Antibody variants against the lysozyme inhibitor LprI domain protein

The starting design is an antibody Fv that lies across the helices of its target, a lysozyme inhibitor LprI N-terminal domain-containing protein from Roseobacteraceae. All structures and binding outcomes here are computed, so experiments could tell a different story.

Target sequence: MKTLICAVTFAALCSPLWGQVQGAEACLAKAMQNGTDPTLCLDAPDAACMDNAQETPVVSTSCFAENRAQWGAAIGKRMDMLPDTTDTTVARIEARYDVIGAMVQCDRIEALAKAASDLSGPQIALQKERCLARANALTYVRLFARTHPAVEDSQ

Starting design: VH: EVQLVQSGAEVKKPGSSVKVSCKASGGTKSGYSISWVRQAPGQGLEWMGVIIPFLGYIDYAQKFQGRVTITADESTSTAYMELSSLRSEDTAVYYCARGPWYDPTGPLEYWGQGTLVTVSS VL: NFMLTQPHSVSESPGKTVTISCTRSSGDIVSRFVQWYQQRPGSAPTTVIYRNTLRPSGVPDRFSGSIDSSSNSASLTISGLKTEDEADYYCQSQGDSRFSMVFGGGTKLTVL

Predicted starting complex, target first:
């Protein structure tokens, strides 16, 4: 499925953001049920932003920035829903350091691309924003998995 | 909707300290940062520092390192900025502003009304 | 840290178009998103452009943003100028640390 991002400045260009965050919980729950790799739930939103990466990297960068923001909002929302238990306290601590570690790794990737690649400035910015979007998505996946019994079973 | 309400204007003498409060209503409890930005009369915006309670993260602009302390009280949804050893050039409007921590390259989405601090003899 | 340099003031007539530049002193303009804030006298800033080109809900479509790698700058363009657009405008990017910020010096827009 191709995902088109609707920029606020382009009312006639509207991209549906279906499947990024709204579908993630169902995809993750199914993966946990079936014992399959939950990180596969992240592939479609990532691939959708790459459609214009070569021709218009600024468009792809904005697409990944929107994905990053939506995954980040999902992290915050899930954190706010957690009851106060030892297990959820552990999950919050782990999410905190997952985010910190990921931001450091995305900075490292940017620095290496500047030093050792033929990528243009716009392409380096794209690569970094993709790194950040995937980092937030992976943090959400881990948070979901760590807290699924505490949230879903207590409902 | 997020609203930020700051404490009232203050008049201070040189050498003293000021502590400005910023109370938030609305928004997620886990998904925010609070930055402090000041503006001297007729001058531009100047970033002073940030606190991100979820990450346990605090940082200050080098210019203010050693004089500024930013804290937060999660139980009251209130952030504080304290500036010590005040000088006349610290006369400014002090703003708190909120953005999502998970979007560190994004805008400051919500701003308080500003607090005028006047430093005079 | 780098600096973001804006013209001190610009002016233009109602109905016309103005462009406000924001030039980065070191490092690439494209390495960090640029935001634009509008500030009217006595008021807190409000966002008119974020992530280089996007408008928040409620901001008129006559406001647009762009970046240019060759001049290492961002631009805010306001077309169909109205007297209500008279304000100070600031560009902003992420600073050298993850959560730090750099503001441009600000541009006073006068609509004559």
């Amino acid at each position: 499925m191709k995902t088109l991002i609707c920029a606020v400045t382009f009312a006639a260009l509207c991209s549906p953001l279906w499947g990024q965050v709204q579908g993630a919980e169902a995809c993750l729950a199914k993966a946990m049920q079936n014992g399959t790799d939950p990180t596969l739930c992240l592939d479609a939103p990532d691939a959708a932003c790459m459609d214009n990466a070569q021709e218009t990297p600024v468009v792809s960068t904005s697409c990944f920035a929107e994905n990053r923001a939506q995954w980040g909002a999902a992290i915050g929302k899930r954190m706010d829903m957690l009851p106060d238990t030892t297990d959820t306290t552990v999950a919050r601590i782990e999410a905190r350091y997952d985010v910190i570690g990921a931001m450091v790794q995305c900075d490292r990737i940017e620095a290496l691309a500047k030093a050792a690649s033929d990528l243009s400035g716009p392409q380096i910015a794209l690569q970094k924003e993709r790194c950040l979007a995937r980092a937030n998505a992976l943090t959400y996946v881990r948070l979901f998995a760590r807290t699924h019994p505490a949230v879903e079973d207590s409902q | 909707e997020v609203q930020l309400v700051q404490s009232g204007a203050e008049v201070k003498k040189p050498g003293s300290s000021v502590k400005v409060s910023c109370k938030a209503s609305g928004g997620t409890k886990s998904g925010y940062s609070i930055s402090w930005v000041r503006q001297a009369p007729g001058q531009g915006l100047e970033w002073m520092g940030v606190i991100i309670p979820f990450l346990g993260y605090i940082d200050y602009a080098q210019k203010f390192q050693g004089r500024v302390t930013i804290t937060a009280d999660e139980s009251t949804s209130t952030a504080y900025m304290e500036l010590s050893s005040l000088r006349s050039e610290d006369t400014a409007v002090y703003y708190c502003a909120r953005g999502p921590w998970y979007d560190p390259t994004g805008p400051l989405e919500y701003w308080g009304q500003g607090t005028l601090v006047t430093v005079s003899s | 840290n780098f600096m973001l340099t804006q013209p001190h003031s610009v002016s233009e007539s109602p109905g016309k178009t103005v462009t406000i530049s924001c030039t980065r002193s070191s490092g690439d303009i494209v390495s960090r998103f640029v935001q634009w804030y509008q500030q009217r006298p006595g008021s807190a800033p409000t966002t008119v452009i974020y992530r280089n080109t996007l408008r928040p809900s409620g901001v008129p479509d006559r406001f647009s943003g762009s970046i240019d790698s060759s001049s290492n700058s961002a631009s805010l363009t306001i077309s169909g100028l109205k007297t209500e657009d008279e304000a100070d405008y600031y560009c902003q990017s992420q600073g050298d640390s993850r959560f730090s910020m750099v503001f441009g010096g600000g541009t006073k827009l006068t609509v004559l």

Binder residues carry H: (heavy chain) or L: (light chain), and target residues have no prefix. Numbering is sequential along each chain.

H:Phe54, H:Leu55 and H:Trp101 cover a hydrophobic patch that includes Ile75, Met79, Val99, Ile100 and Met103. Around it, CDR-H1 hydrogen-bonds to Asp80, CDR-H3 engages Arg68, and light-chain arginines pair with Glu66, Asp107 and Glu110. This design is the first template, and any variant that improves on the template replaces it.

1. Q: What does L:V30A/L:L54S/L:R98P do? A: Predicted binding is about unchanged. L:Ala30 gives up valine's packing on Gly121 and Pro122, and L:Ser54 loses a faint contact with Ser62. L:Pro98 keeps neither arginine's packing on Met103 nor its salt bridge to Asp107. These contacts appear dispensable, at least as a set.

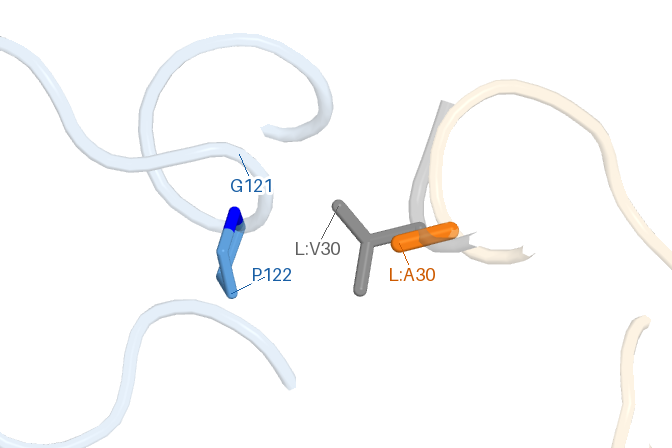
L:V30A near Gly121 and Pro122, with the old side chain gray, the new one orange and target residues blue. Throughout, dashed lines are the polar contacts of just the one model drawn; only those that persist from model to model count as bonds in the text.

2. Q: How does L:L54I compare with the template? A: It is computed to be neutral. Leucine and isoleucine both just graze Ser62 from CDR-L2, so shifting the branch point probably alters little at the interface.

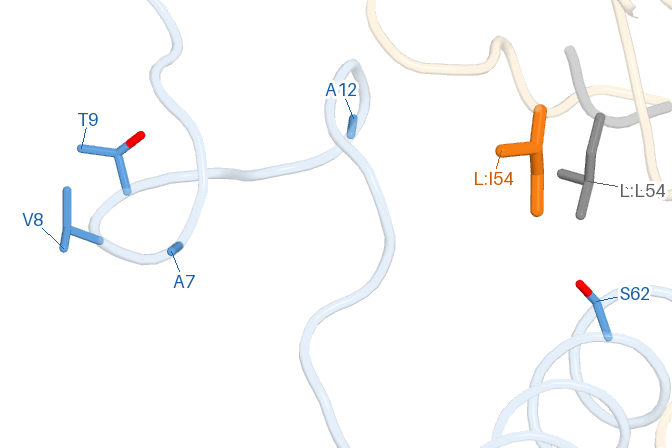
L:L54I with Val8, Thr9 and Ser62.

3. Q: What follows from H:Y102F/L:V30F/L:R98L? A: This variant is expected to be a weaker binder. In CDR-H3, H:Tyr102 lies against Ala69, Gly72 and Ala73 and makes a backbone hydrogen bond to Arg68, whereas phenylalanine contacts Val99 instead. L:Phe30 retains the contacts of valine, and L:Leu98 keeps Met103 but loses the Asp107 salt bridge. The shift at H:102 is a plausible cause, though the mutations are not separated.

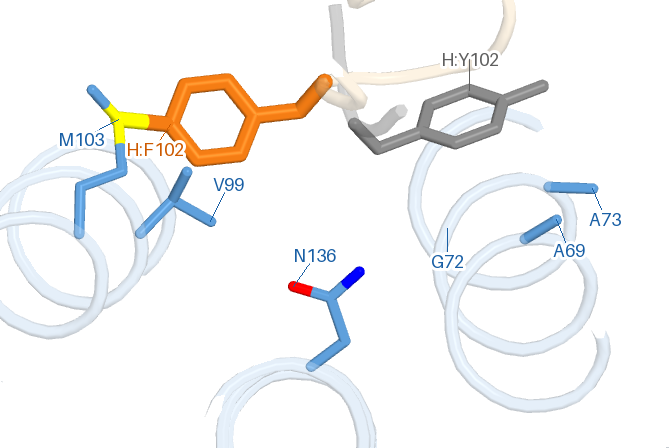
H:Y102F with Ala69, Gly72, Ala73 and Val99.

4. Q: How does H:T28R fare? A: It is computed to be favorable and becomes the template. In CDR-H1, threonine only brushes Asp80, and arginine brushes both Asp80 and Ala73. Elsewhere, H:Leu55 gains packing on Met103 and H:Trp101 on Gly72, while hydrogen bonds to Asp80 and Arg68 are lost. A positive charge near Asp80 may help, but the contacts offer no clear explanation.

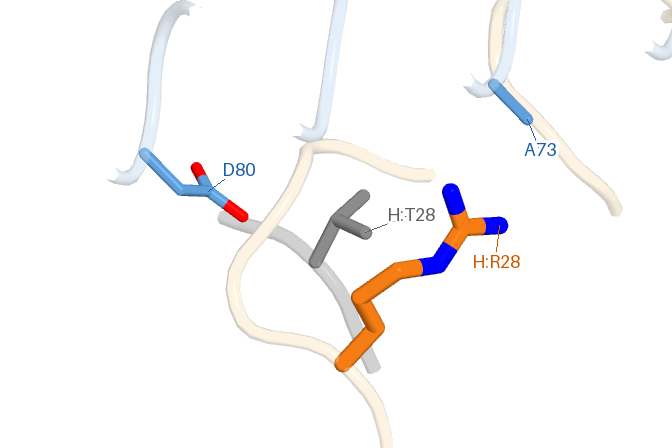
H:T28R beside Ala73 and Asp80.

5. Q: What is the effect of L:D28K? A: A weaker binder is expected. The CDR-L1 aspartate skims Gly121, and lysine finds no lasting partner. So small a contact change does not explain the result, although the reversed charge might act at longer range.

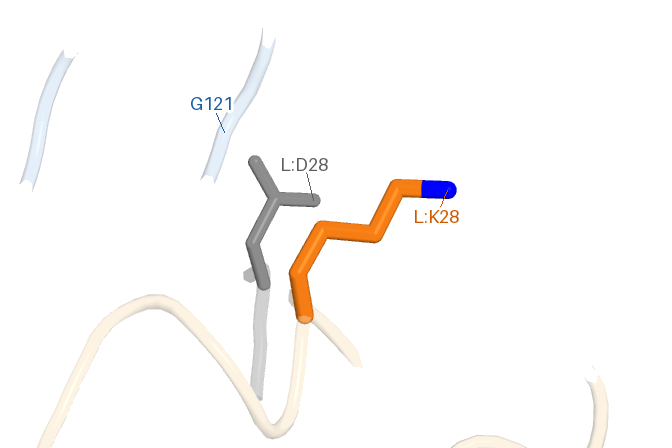
L:D28K near Gly121.

6. Q: What happens with H:Y102R? A: The mutation is computed to be strongly unfavorable. The complex can no longer be modelled reliably, so arginine's contacts are unknown. Tyrosine's flat ring presumably suits the shallow surface at Ala69 and Gly72 far better than a flexible, charged chain does.

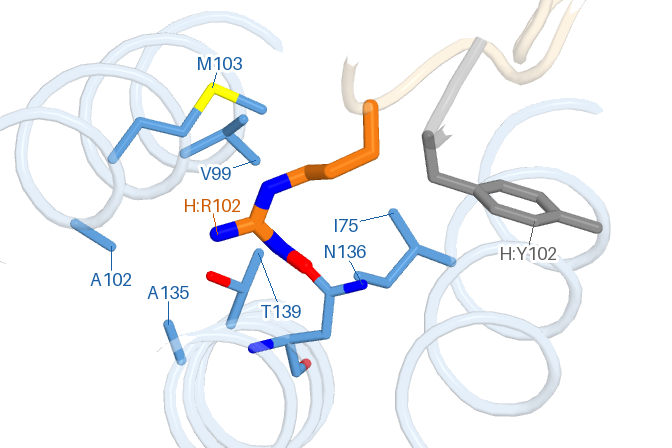
H:Y102R with Ile75, Val99, Met103 and Asn136.

7. Q: Where does H:F54Y rank? A: It is expected to be a weaker binder than the template. The CDR-H2 ring still rests on Met79 and Arg96, and a backbone hydrogen bond to Arg96 appears. However, H:Leu55 trades Met103 for Arg96 and Ile100, and L:Arg51 loses its salt bridge to Glu66. The added hydroxyl may fit poorly in these largely nonpolar surroundings.

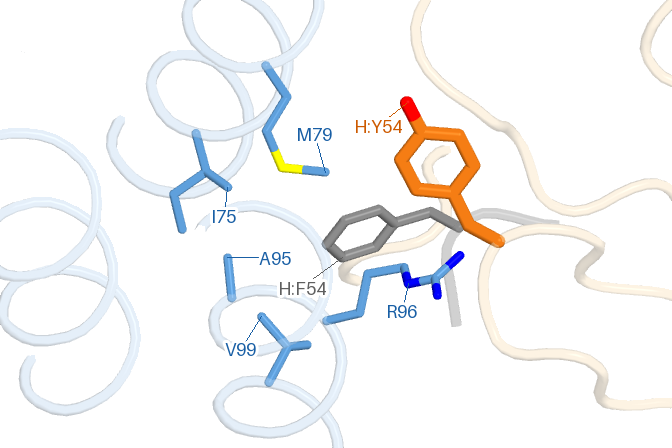
H:F54Y among Ile75, Met79, Ala95, Arg96 and Val99.

8. Q: What does H:S30Y/L:R32I/L:R51Y do? A: Computed binding stays level, and the template stands. H:Tyr30 packs against Met79, Asp80 and Arg92, where serine made only glancing contact. L:Ile32 loses the Glu110 salt bridge but removes a positive charge near Lys128. L:Tyr51 exchanges the Glu66 salt bridge for packing on Ala69 and a backbone hydrogen bond to Ser62. Gains and losses may cancel.

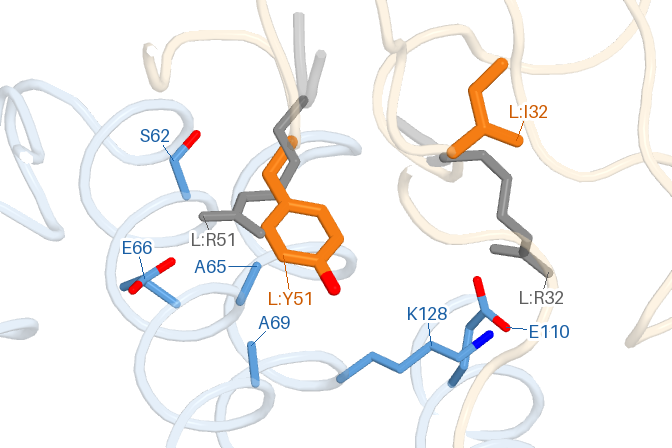
L:R51Y and L:R32I with Ser62, Ala65, Glu66, Ala69, Glu110 and Lys128.

9. Q: How does L:R98S fare alone? A: No real change in binding is predicted. Serine gives up the Met103 packing and the salt bridge, merely grazing Asp107. This CDR-L3 arginine apparently contributes less than its contacts suggest, or new heavy-chain hydrogen bonds to Asp80 and Gly72 compensate.

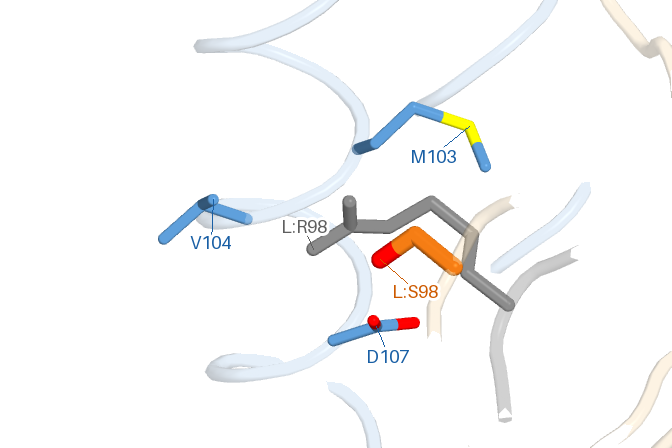
L:R98S beside Met103, Val104 and Asp107.

10. Q: What about its neighbor, L:F99Y? A: This mutation is computed to be unfavorable. Phenylalanine sits against Met103, which tyrosine hardly touches. H:Leu55 also loses Met103, and H:Trp101 loses Gly72. A polar hydroxyl probably unsettles the packing around the methionine.

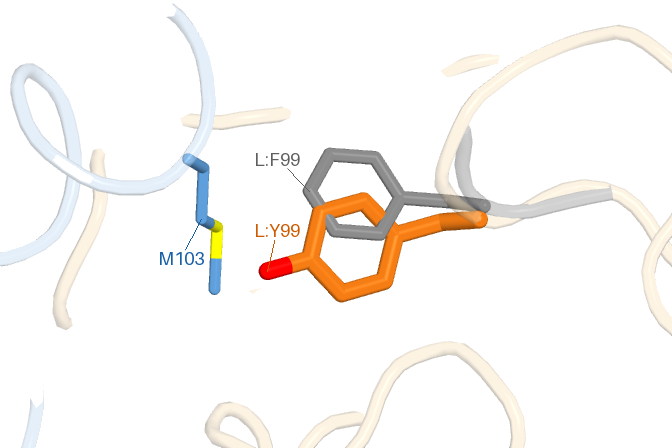
L:F99Y next to Met103.

11. Q: What comes of L:V30A/L:L54S/L:R98G? A: The variant is expected to bind about as well as the template, which is kept. L:Ala30 still reaches Pro122 but leaves Gly121, while L:Ser54 and L:Gly98 have no stable contacts. Again, these positions seem to tolerate smaller residues.

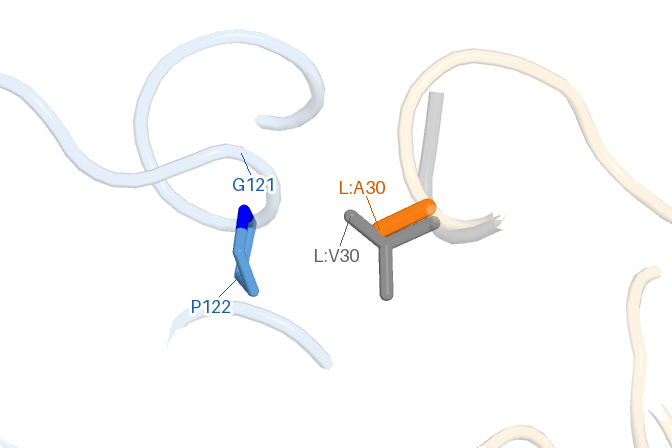
L:V30A with Gly121 and Pro122.

12. Q: How does H:Y57K compare? A: It is expected to be a stronger binder and is carried forward. The CDR-H2 tyrosine packs against Ile100, which lysine only brushes. Meanwhile H:Lys29 gains a backbone hydrogen bond to Asp80, H:Trp101 bonds to the Gly72 backbone and H:Tyr102 packs against Arg68, though H:Leu55 loses Val99. The benefit may be indirect, arising as the heavy-chain loops resettle.

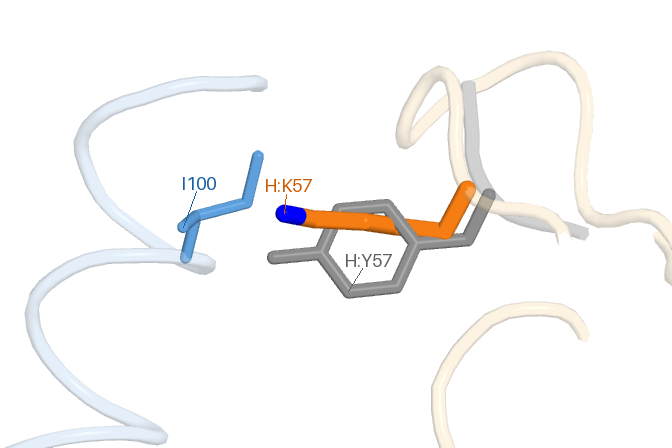
H:Y57K beside Ile100.

13. Q: What is the effect of H:L55K/L:R32Y/L:R98Y? A: A much weaker binder is expected. No reliable bound arrangement emerges. In the template, H:Leu55 covers Ile100 and Met103, while the two arginines pair with Glu110 and Asp107. Putting lysine's charge on the hydrophobic patch could be costly, but no mutation can be singled out.

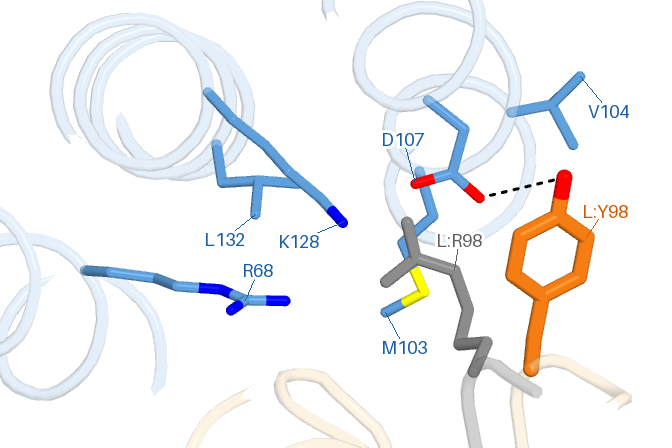
L:R98Y with Arg68, Met103, Asp107 and Lys128.

14. Q: What happens with H:R28S/H:D103E/L:R32D? A: The combination is computed to be favorable and becomes the template. H:Ser28 hydrogen-bonds to Asp80, replacing arginine's packing on Gly76, and H:Glu103 preserves the salt bridge to Arg68. L:Arg32 paired with Glu110 but sat near the like charges of Lys114 and Lys128, whereas L:Asp32 forms a salt bridge with Lys128. Turning repulsion into attraction plausibly helps, though the credit belongs to the set.

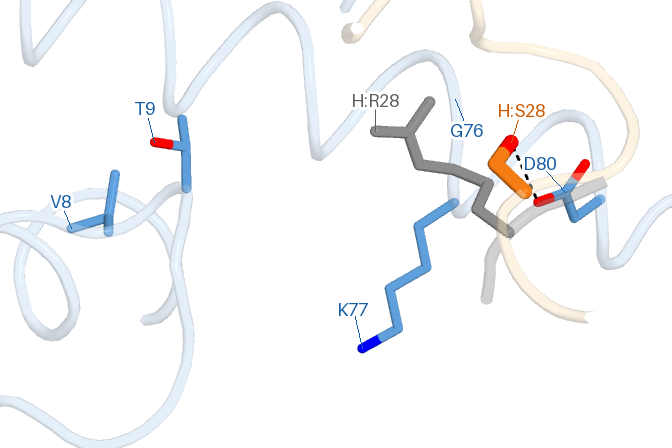
H:R28S with Gly76, Lys77 and Asp80.

15. Q: How does H:G56L fare? A: It is computed to be neutral and is not kept. Leucine leans on Arg96, which glycine scarcely reaches. However, H:Pro53 loses its backbone hydrogen bond to Arg96 and H:Trp101 leaves Asn136, perhaps offsetting the added packing.

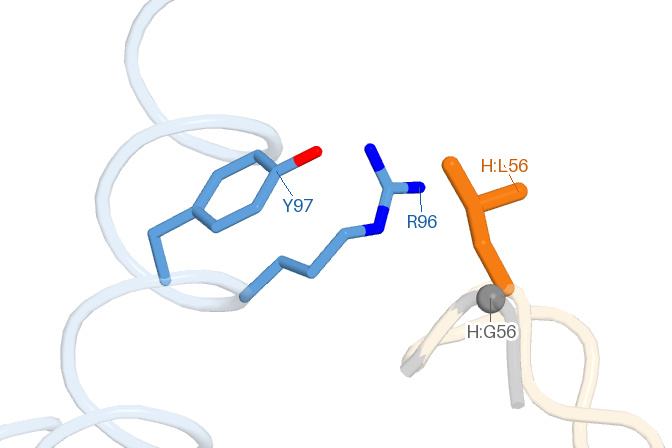
H:G56L near Arg96 and Tyr97.

The best design is variant 14, which is expected to be a far stronger binder than the start. Its net mutations are H:T28S/H:Y57K/H:D103E/L:R32D.

Final design: VH: EVQLVQSGAEVKKPGSSVKVSCKASGGSKSGYSISWVRQAPGQGLEWMGVIIPFLGKIDYAQKFQGRVTITADESTSTAYMELSSLRSEDTAVYYCARGPWYEPTGPLEYWGQGTLVTVSS VL: NFMLTQPHSVSESPGKTVTISCTRSSGDIVSDFVQWYQQRPGSAPTTVIYRNTLRPSGVPDRFSGSIDSSSNSASLTISGLKTEDEADYYCQSQGDSRFSMVFGGGTKLTVL

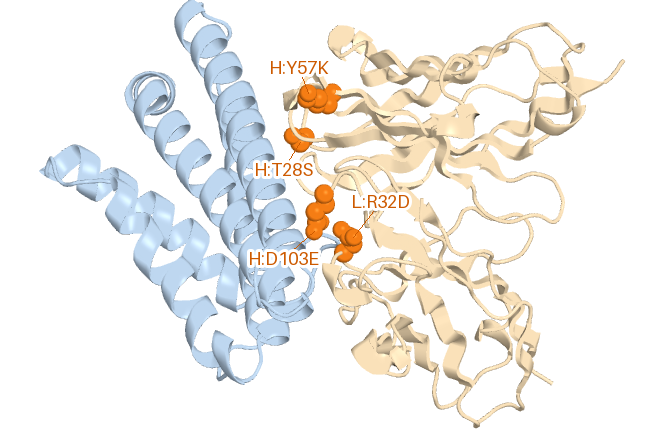
The whole final complex, with the target pale blue, the binder pale orange and side chains that differ from the start as orange spheres.

The predictions favor a nonpolar and aromatic center: H:Phe54, H:Leu55 and H:Trp101 on the patch around Ile75 and Val99, L:Phe99 on Met103, and H:Tyr102 over Ala69 and Gly72. Around it, they favor a polar set in which H:Ser28 bonds to Asp80 and acids at H:103 and L:32 face Arg68 and Lys128. Lysine is preferred to tyrosine at H:57, while L:30, L:54 and L:98 tolerate small side chains.

They disfavor adding a hydroxyl to either H:Phe54 or L:Phe99, arginine at H:102 and lysine at L:28. Lysine at H:55 and phenylalanine at H:102 are also suspect, although each is tested only alongside other mutations.